Scientist: A lone tryptophan sits among the leucines of this mostly helical site, on the C-terminal domain of a TetR family transcriptional regulator from Actinomycetes.

The target sequence is: MAAGFDRLMGGADALFAQPTTKLFVTLLVEALEPGSPIHGRYVEIHNTLRDHCRRWLERLPLPPGLSAETLAVTIIGAGIGIHQQWLLAPERVDPEQALVALRTLVDGAVLSAGE

Our starting 94-residue minibinder is: EKEKKKRKKRIKKKIKKFIEEIEEKADDDDDDNYEKVVKNKFPGADPKSVDKLVKIFKSFRKNKDGYGSDEVVEKLVNIILNFVFNVFLKYIED

Computed backbone of the complex, before any changes:
């Protein structure tokens, strides 16, 4: 349970460390437009990321009303947002601590389901 | 149509800026220097991907005043996206 989420967090740390991730994020704004020549590829990658995250979350006891699919959207969105916050304010944002906060929220949801 | 051309131009401009950072660190026409810079920017990339990237970056050098062809730009974007995605996959899958 915790080990699976630690792997997801490790993947996020590895992405933040890669020098090419900045280009990936910079192009994201252009990729959001359906008419962009790179739109389709970004859709494919994000669908794959969400599917991997969803499969991990399906192994967890989630509270009623919270699906693994919806939580995967939330987690992927939070990761992207954390990276963007860090790029905009690297002296004020600690991405590792932000990822720990995300883990804390997910752990809380899982704990509530195990009542 | 006009918006499609503007989007292509913006994407090519951002890619050109990224390539200029690579060329700035790679001395002149030395293929070994290109390979070293590519390996530094794409740590752990497989040899086939490194070779493709070196060829693409050298192609852009020959067309310094242009943005390169649409086909080359799309190939570069695909290689970069696959590389970034595979870094993440290593931690999700064994």
């Amino acid at each position: 349970m915790a080990a699976g989420f630690d792997r997801l967090m490790g993947g996020a740390d590895a992405l933040f460390a890669q020098p090419t991730t900045k280009l990936f994020v910079t192009l994201l704004v252009e990729a959001l437009e359906p008419g962009s020549p790179i739109h389709g590829r970004y859709v494919e990658i994000h669908n794959t990321l969400r599917d991997h995250c969803r499969r991990w979350l399906e192994r967890l006891p989630l509270p009623p009303g919270l699906s693994a699919e919806t939580l995967a959207v939330t987690i992927i969105g939070a990761g992207i947002g954390i990276h963007q916050q860090w790029l905009l304010a690297p002296e004020r944002v600690d991405p590792e601590q932000a990822l720990v906060a995300l883990r804390t929220l997910v752990d809380g949801a899982v704990l509530s389901a195990g009542e | 149509e006009k918006e499609k051309k503007k989007r292509k131009k913006r994407i090519k401009k951002k890619i050109k800026k990224f390539i200029e950072e690579i060329e700035e660190k790679a001395d002149d026409d030395d293929d070994d220097n290109y390979e070293k810079v590519v390996k530094n920017k794409f740590p752990g990339a497989d040899p086939k991907s490194v070779d493709k990237l070196v060829k693409i970056f050298k192609s852009f050098r020959k067309n310094k005043d242009g943005y390169g062809s649409d086909e080359v730009v799309e190939k570069l974007v695909n290689i970069i996206l696959n590389f970034v995605f595979n870094v993440f996959l290593k931690y999700i899958e064994d």

Colleague: Every structure and binding effect here is predicted by evaluating modelled interfaces, and none is measured.

Scientist: Which way does binding move with the binder changes Arg10Gly and Asp94Asn?

Colleague: Neither way, as predicted. These trim a first-helix side chain and neutralize the last residue's side chain, but the binder has no reliable placement before or after. The starting design remains the running best.

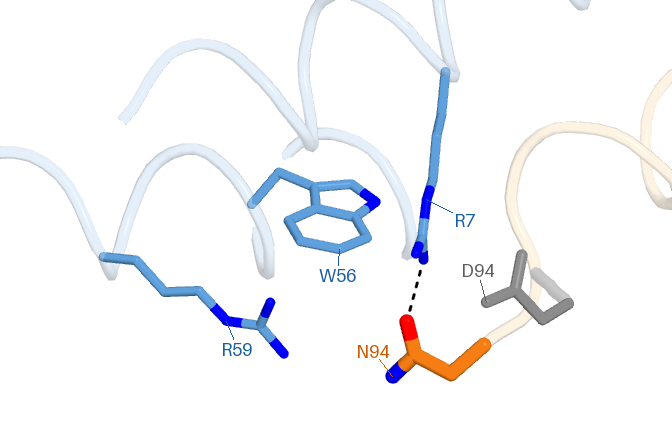
Asp94Asn near target Arg7, Trp56 and Arg59, with the old side chain gray, the new one orange and target residues blue. Here and below, any dashes link polar atoms that lie close in one sampled model; the text counts only contacts that most of the models share.

Scientist: Is Arg7Ile with Phe85Leu an improvement?

Colleague: Yes, a large predicted one, and both changes carry forward. The binder now settles into a defined position. Ile7, in its first helix, rests against target Glu33 and Ser36, while Leu85, in its fourth, meets target Ile45, Thr48 and Leu49. Leucine plausibly suits that greasy helical face, though neither change can take sole credit.

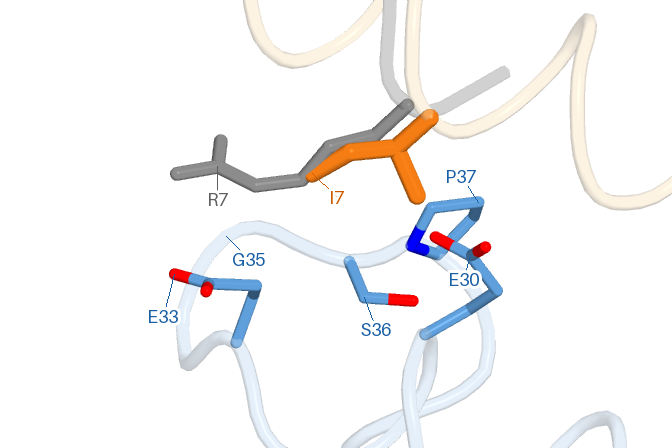
Arg7Ile with target Glu30, Glu33, Gly35, Ser36 and Pro37.

Scientist: Can I order Leu81Ile with Phe88Ser without losing binding?

Colleague: No, predicted binding drops. Both lie in the fourth helix. Ile81 keeps leucine's partners, target Phe24, Arg41, Tyr42 and Ile45. But where Phe88 lies against target Gly11, Leu15 and Leu49, serine only grazes the leucines, and binder Val87 loses target Ala14. A small polar group probably leaves this hydrophobic patch underfilled.

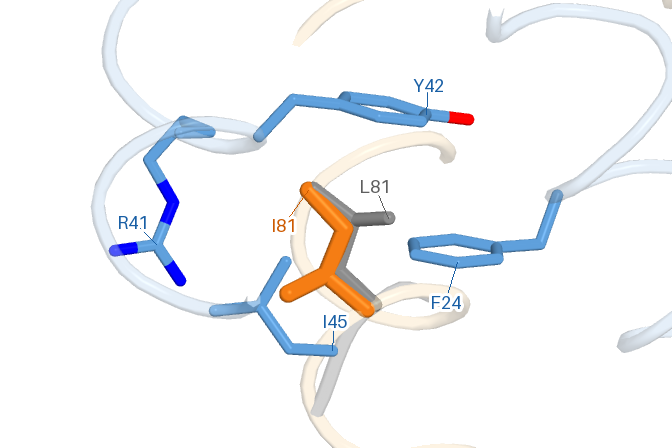
Leu81Ile with target Phe24, Arg41, Tyr42 and Ile45.

Scientist: What direction does binding take with Phe18Met and Leu85His?

Colleague: Sharply downward in the prediction, with no dependable placement left. The first-helix Phe18 ring covers target Pro19, Thr20 and Leu23, and methionine is more flexible. Histidine brings polarity to the patch around target Ile45 and Leu49. Either could be responsible.

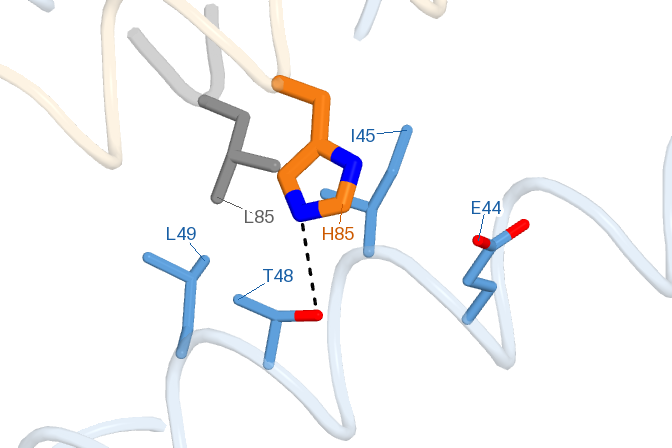
Leu85His with target Glu44, Ile45, Thr48 and Leu49.

Scientist: Does the variant with Ile22Arg, Phe83Glu, Leu85Arg and Glu93Gln beat the running best?

Colleague: No, it's a big predicted step backward, and its position becomes uncertain. Ile22 ordinarily touches target Pro19, Phe83 meets target Gln18 and Thr20, and Glu93 only brushes target His52. Putting charges in place of Ile22, Phe83 and Leu85 probably spoils their nonpolar contacts.

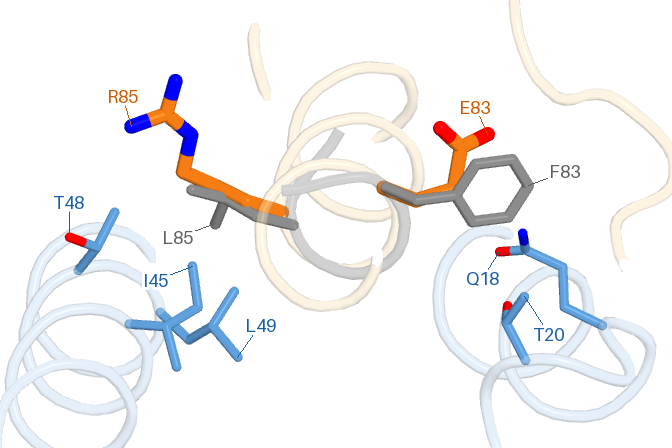
Leu85Arg and Phe83Glu with target Gln18, Thr20, Ile45, Thr48 and Leu49.

Scientist: Is Ile7Arg with Leu81Phe safe to order?

Colleague: No, expect much weaker binding, with no settled arrangement. Restoring arginine removes isoleucine's contact with target Glu33 and Ser36, while phenylalanine may crowd Leu81's space between target Phe24 and Tyr42. The two effects can't be separated.

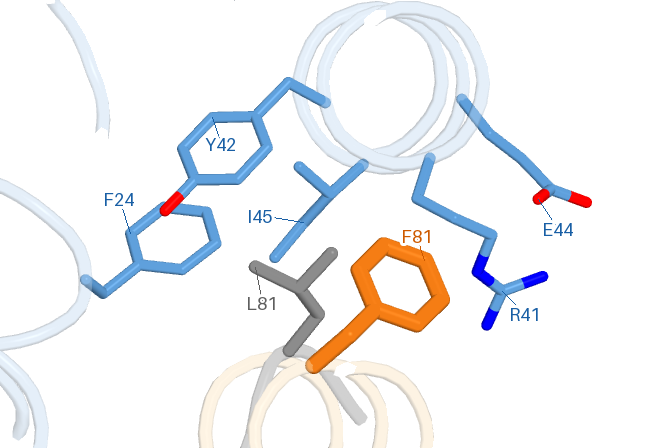
Leu81Phe with target Phe24, Arg41, Tyr42, Glu44 and Ile45.

Scientist: Which way do Ile11Met, Glu21Asp, Leu85Ile and Tyr91Leu take binding?

Colleague: Steeply down, by prediction, and the binder loses its defined position. In the running best, first-helix Ile11 nestles among target Leu27, Glu30, Pro37 and Ile38, Glu21 skims target Lys22, and fourth-helix Tyr91 lies over target Gly10, Gly11 and Ala14. The replacements at 11, 85 and 91 are all hydrophobic, so shape may matter as much as greasiness.

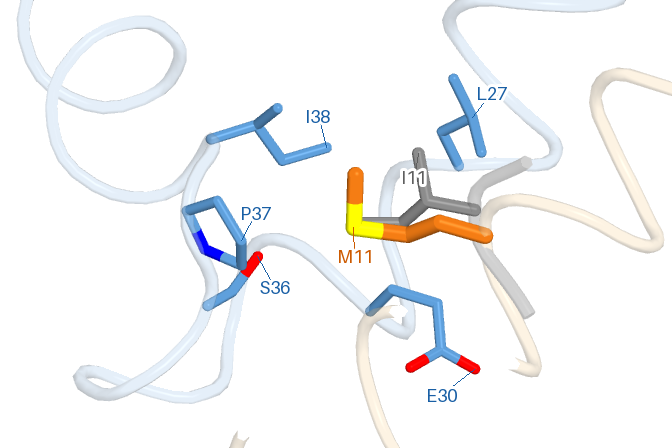
Ile11Met with target Leu27, Glu30, Ser36, Pro37 and Ile38.

Scientist: Is Tyr91Asn with Ile92Phe an improvement?

Colleague: No, it's predicted to be far worse. Asn91 touches target Arg7 and Gly11 but gives up Gly10 and Ala14. Ile92 reaches target Leu8, His52 and Trp56, with a backbone hydrogen bond to that tryptophan, whereas Phe92 retains only Leu8. Binder Phe18, Ile22 and Phe42 also leave target Pro19, suggesting a wider shift.

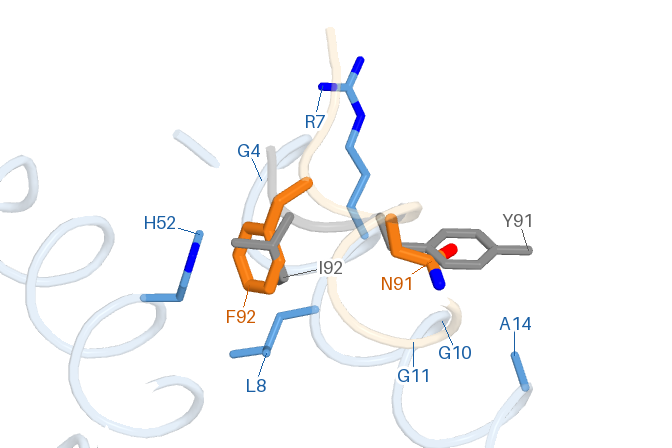
Tyr91Asn and Ile92Phe with target Arg7, Leu8, Gly10, Gly11, Ala14 and His52.

Scientist: Can I order Lys14Asp, Ile22Val, Val77Met and Phe88Arg together without worry?

Colleague: No, computed binding falls heavily and no placement is convincing. First-helix Lys14 forms a salt bridge with target Glu30 and a hydrogen bond to the target's Thr26 backbone, and aspartate would probably repel that glutamate. Arg88 brings charge to a leucine patch. The other changes resize side chains touching target Pro19 and Ile38, so the cause remains open.

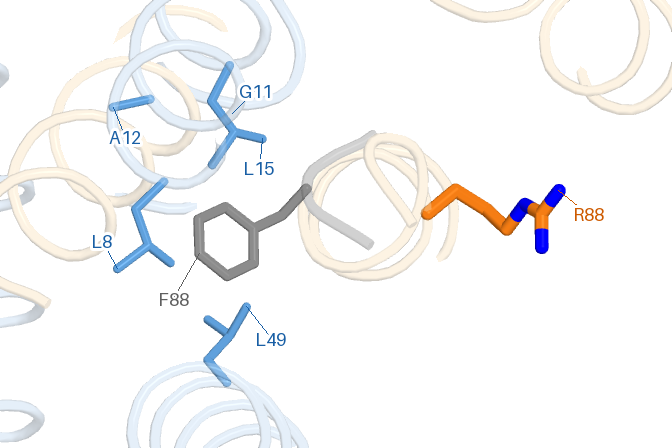
Phe88Arg, laid onto the earlier design's pose, with target Leu8, Gly11, Ala12, Leu15 and Leu49.

Scientist: How does binding respond to Phe83Tyr with Tyr91Val?

Colleague: It deteriorates in the prediction. Tyr83 keeps target Thr20 but loses Gln18, and Val91 moves from the target's glycines and Ala14 to Leu8. Binder Leu89 gains target Thr48, while Phe18, Ile22 and Phe42 each lose a contact around target Pro19 and Thr20. Glycines leave a flat surface that a ring may cover better than valine.

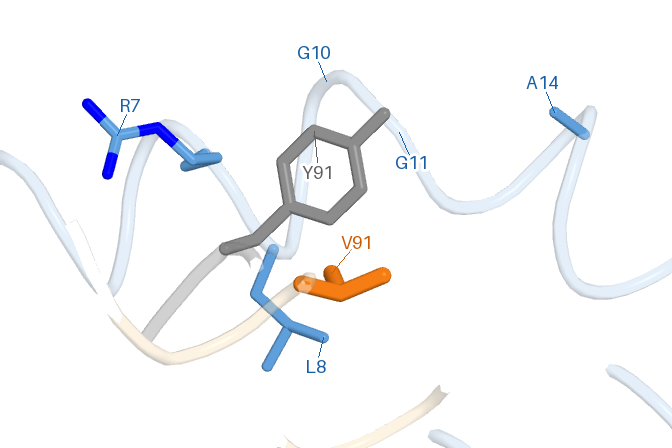
Tyr91Val with target Arg7, Leu8, Gly10, Gly11 and Ala14.

Scientist: Does Ile80Val with Tyr91Trp improve on the running best?

Colleague: No, it's a major predicted setback, with no trustworthy placement. Valine shortens a fourth-helix side chain that reaches target Thr20 and Leu23. Tryptophan keeps position 91 aromatic but may be too bulky there, although this pair can't establish that.

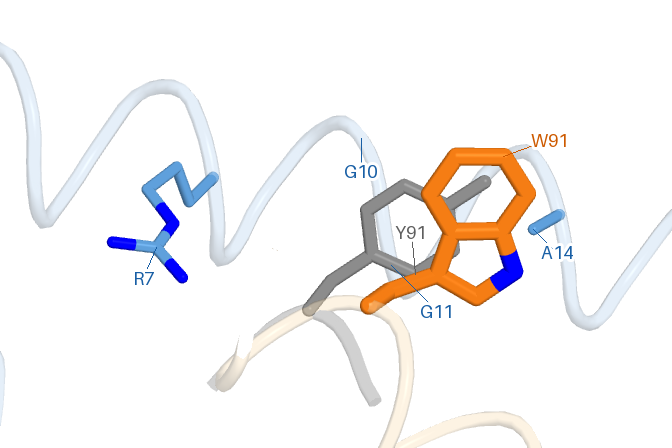
Tyr91Trp with target Arg7, Gly10, Gly11 and Ala14.

Scientist: Would binding hold if I order Phe42Leu with Phe88Tyr?

Colleague: No, it's expected to drop. Phe42, in a binder loop, rests on target Pro19 and Thr20, which leucine merely skims. Tyr88 keeps target Leu49 but loses Gly11 and Leu15, and binder Val87 loses target Ala14. The added hydroxyl may sit poorly among leucines.

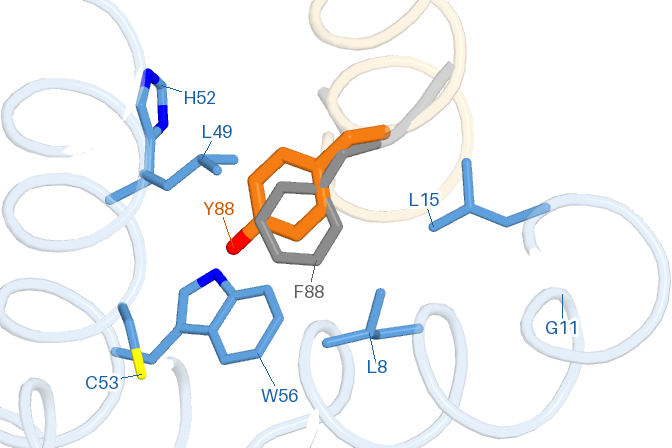
Phe88Tyr with target Leu8, Gly11, Leu15, Leu49, His52 and Trp56.

Scientist: What's the direction for Pro43Gly with Leu89Ile?

Colleague: Downward, as modelled. Pro43's backbone hydrogen bond to target Gln18 gives way to a glancing contact, perhaps because glycine loosens the loop. In the fourth helix, Ile89 meets target His52 as leucine does, but binder Ile92 loses that histidine.

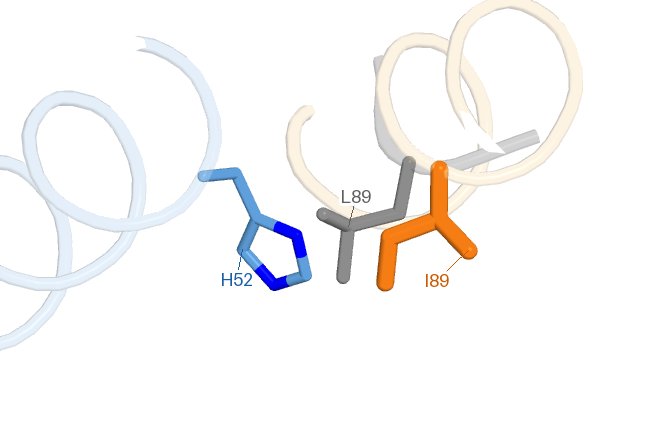
Leu89Ile with target His52.

Scientist: Is Ala45Lys with Phe88Met better than the running best?

Colleague: No, it's predicted to be much worse, and its placement is unresolved. Loop residue Ala45 hardly reaches target Gln18, so its contacts explain little. Methionine keeps position 88 hydrophobic but may lack the broad, rigid face needed between target Leu15 and Leu49.

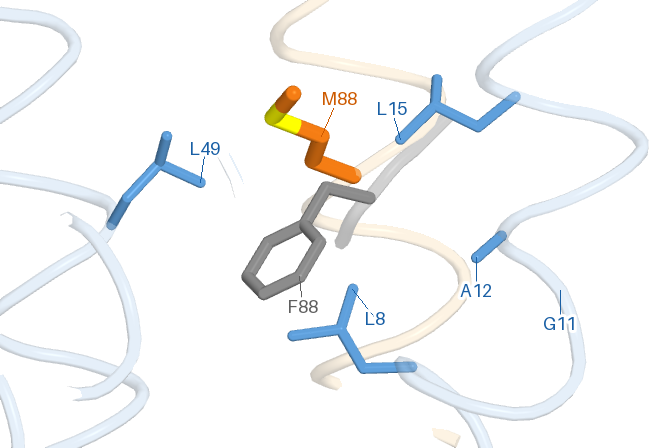
Phe88Met with target Leu8, Gly11, Ala12, Leu15 and Leu49.

Scientist: Can I order Arg10Gly, Glu74Leu, Ile92Met and Glu93Asp without losing binding?

Colleague: Yes, predicted binding improves greatly, and all four carry forward. In the fourth helix, Leu74 sits against target Pro37, which glutamate only brushed. Met92 keeps target His52 and Trp56, trades Leu8 for Leu49, and drops the backbone hydrogen bond. Asp93 turns a faint contact with target His52 into a hydrogen bond. Binder Ile7, Lys41 and Phe88 also gain target Glu30, Pro19 and Phe24, respectively.

There are costs: Gly10 gives up arginine's salt bridge to target Glu30, binder Ile22 and Phe42 leave target Pro19, and Pro43 loses its hydrogen bond. Better fit at both ends of the fourth helix may outweigh these, but no change is isolated.

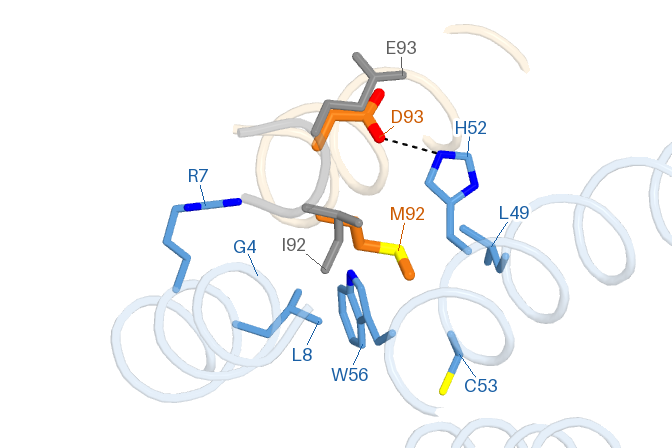
Ile92Met and Glu93Asp with target Arg7, Leu8, Leu49, His52 and Trp56.

Scientist: Which way does binding go with Lys2Ser and Val84Leu?

Colleague: Down from the new running best, by prediction. Position 2 has no lasting target contact either way. Fourth-helix Val84 touches target Thr20 and Phe24, and leucine adds Leu15, Gln18 and Thr21. Binder Pro43, Val77 and Phe83 gain contacts too, but Ile80 loses target Thr20 and Leu23, and Phe18 loses target Pro19. The larger side chain may push its neighbours off the surface.

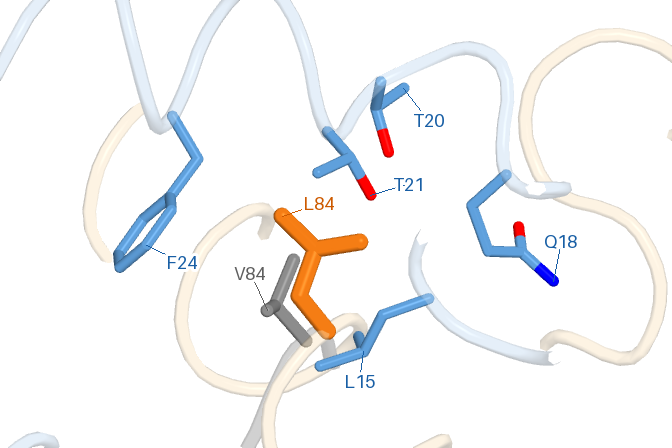
Val84Leu with target Leu15, Gln18, Thr20, Thr21 and Phe24.

Scientist: Is the variant with Ile7Val, Lys14Arg, Phe18Ile and Leu89Val an improvement?

Colleague: No, it's a large predicted step backward, leaving no reliable placement. Shorter side chains at 7, 18 and 89 may fall short of target Glu33, Leu23 and His52, respectively. Arginine keeps Lys14's charge but may not reproduce its geometry at target Thr26 and Glu30. Any of them could contribute.

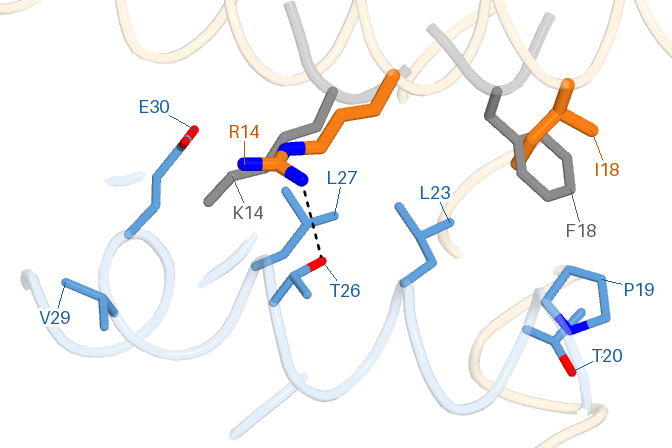
Lys14Arg and Phe18Ile with target Pro19, Thr20, Leu23, Thr26, Leu27 and Glu30.

Scientist: Which design comes out best overall?

Colleague: The one carrying Arg7Ile, Arg10Gly, Glu74Leu, Phe85Leu, Ile92Met and Glu93Asp. It has a confidently modelled interface and is predicted to bind far better than the start.

Its sequence is: EKEKKKIKKGIKKKIKKFIEEIEEKADDDDDDNYEKVVKNKFPGADPKSVDKLVKIFKSFRKNKDGYGSDEVVLKLVNIILNFVLNVFLKYMDD

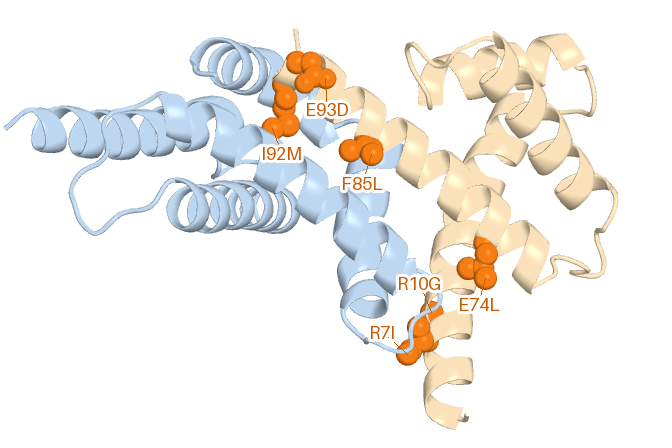
The whole final complex, with the target pale blue, the binder pale orange and side chains that differ from the start as orange spheres.

Scientist: So what does this target want from a binder?

Colleague: The predictions favor two helices presenting closely fitted hydrophobic side chains. On the binder's first helix, that means isoleucines at 7 and 11 near the target's Glu30 to Ile38 stretch, and Phe18 over target Pro19 and Leu23. Between them, Lys14 supplies a positive charge for target Glu30.

On the fourth helix, they favor aliphatic residues: Leu74 at target Pro37, Ile80 and a compact Val84 at target Thr20, Leu81 and Leu85 around target Ile45, and Met92 by target Trp56. Rings belong at Phe88, against the target's leucines, and Tyr91, over target Gly11. Leu89 flanks target His52, while binder Asn82 and Asp93 offer hydrogen bonds to target Arg41 and His52.

Since the changes come in groups, individual preferences are inferences. The predictions argue against charged or polar groups at 85 and 88, an acid at 14, replacing the rings at 18, 88 or 91, and extra bulk at 81 or 84.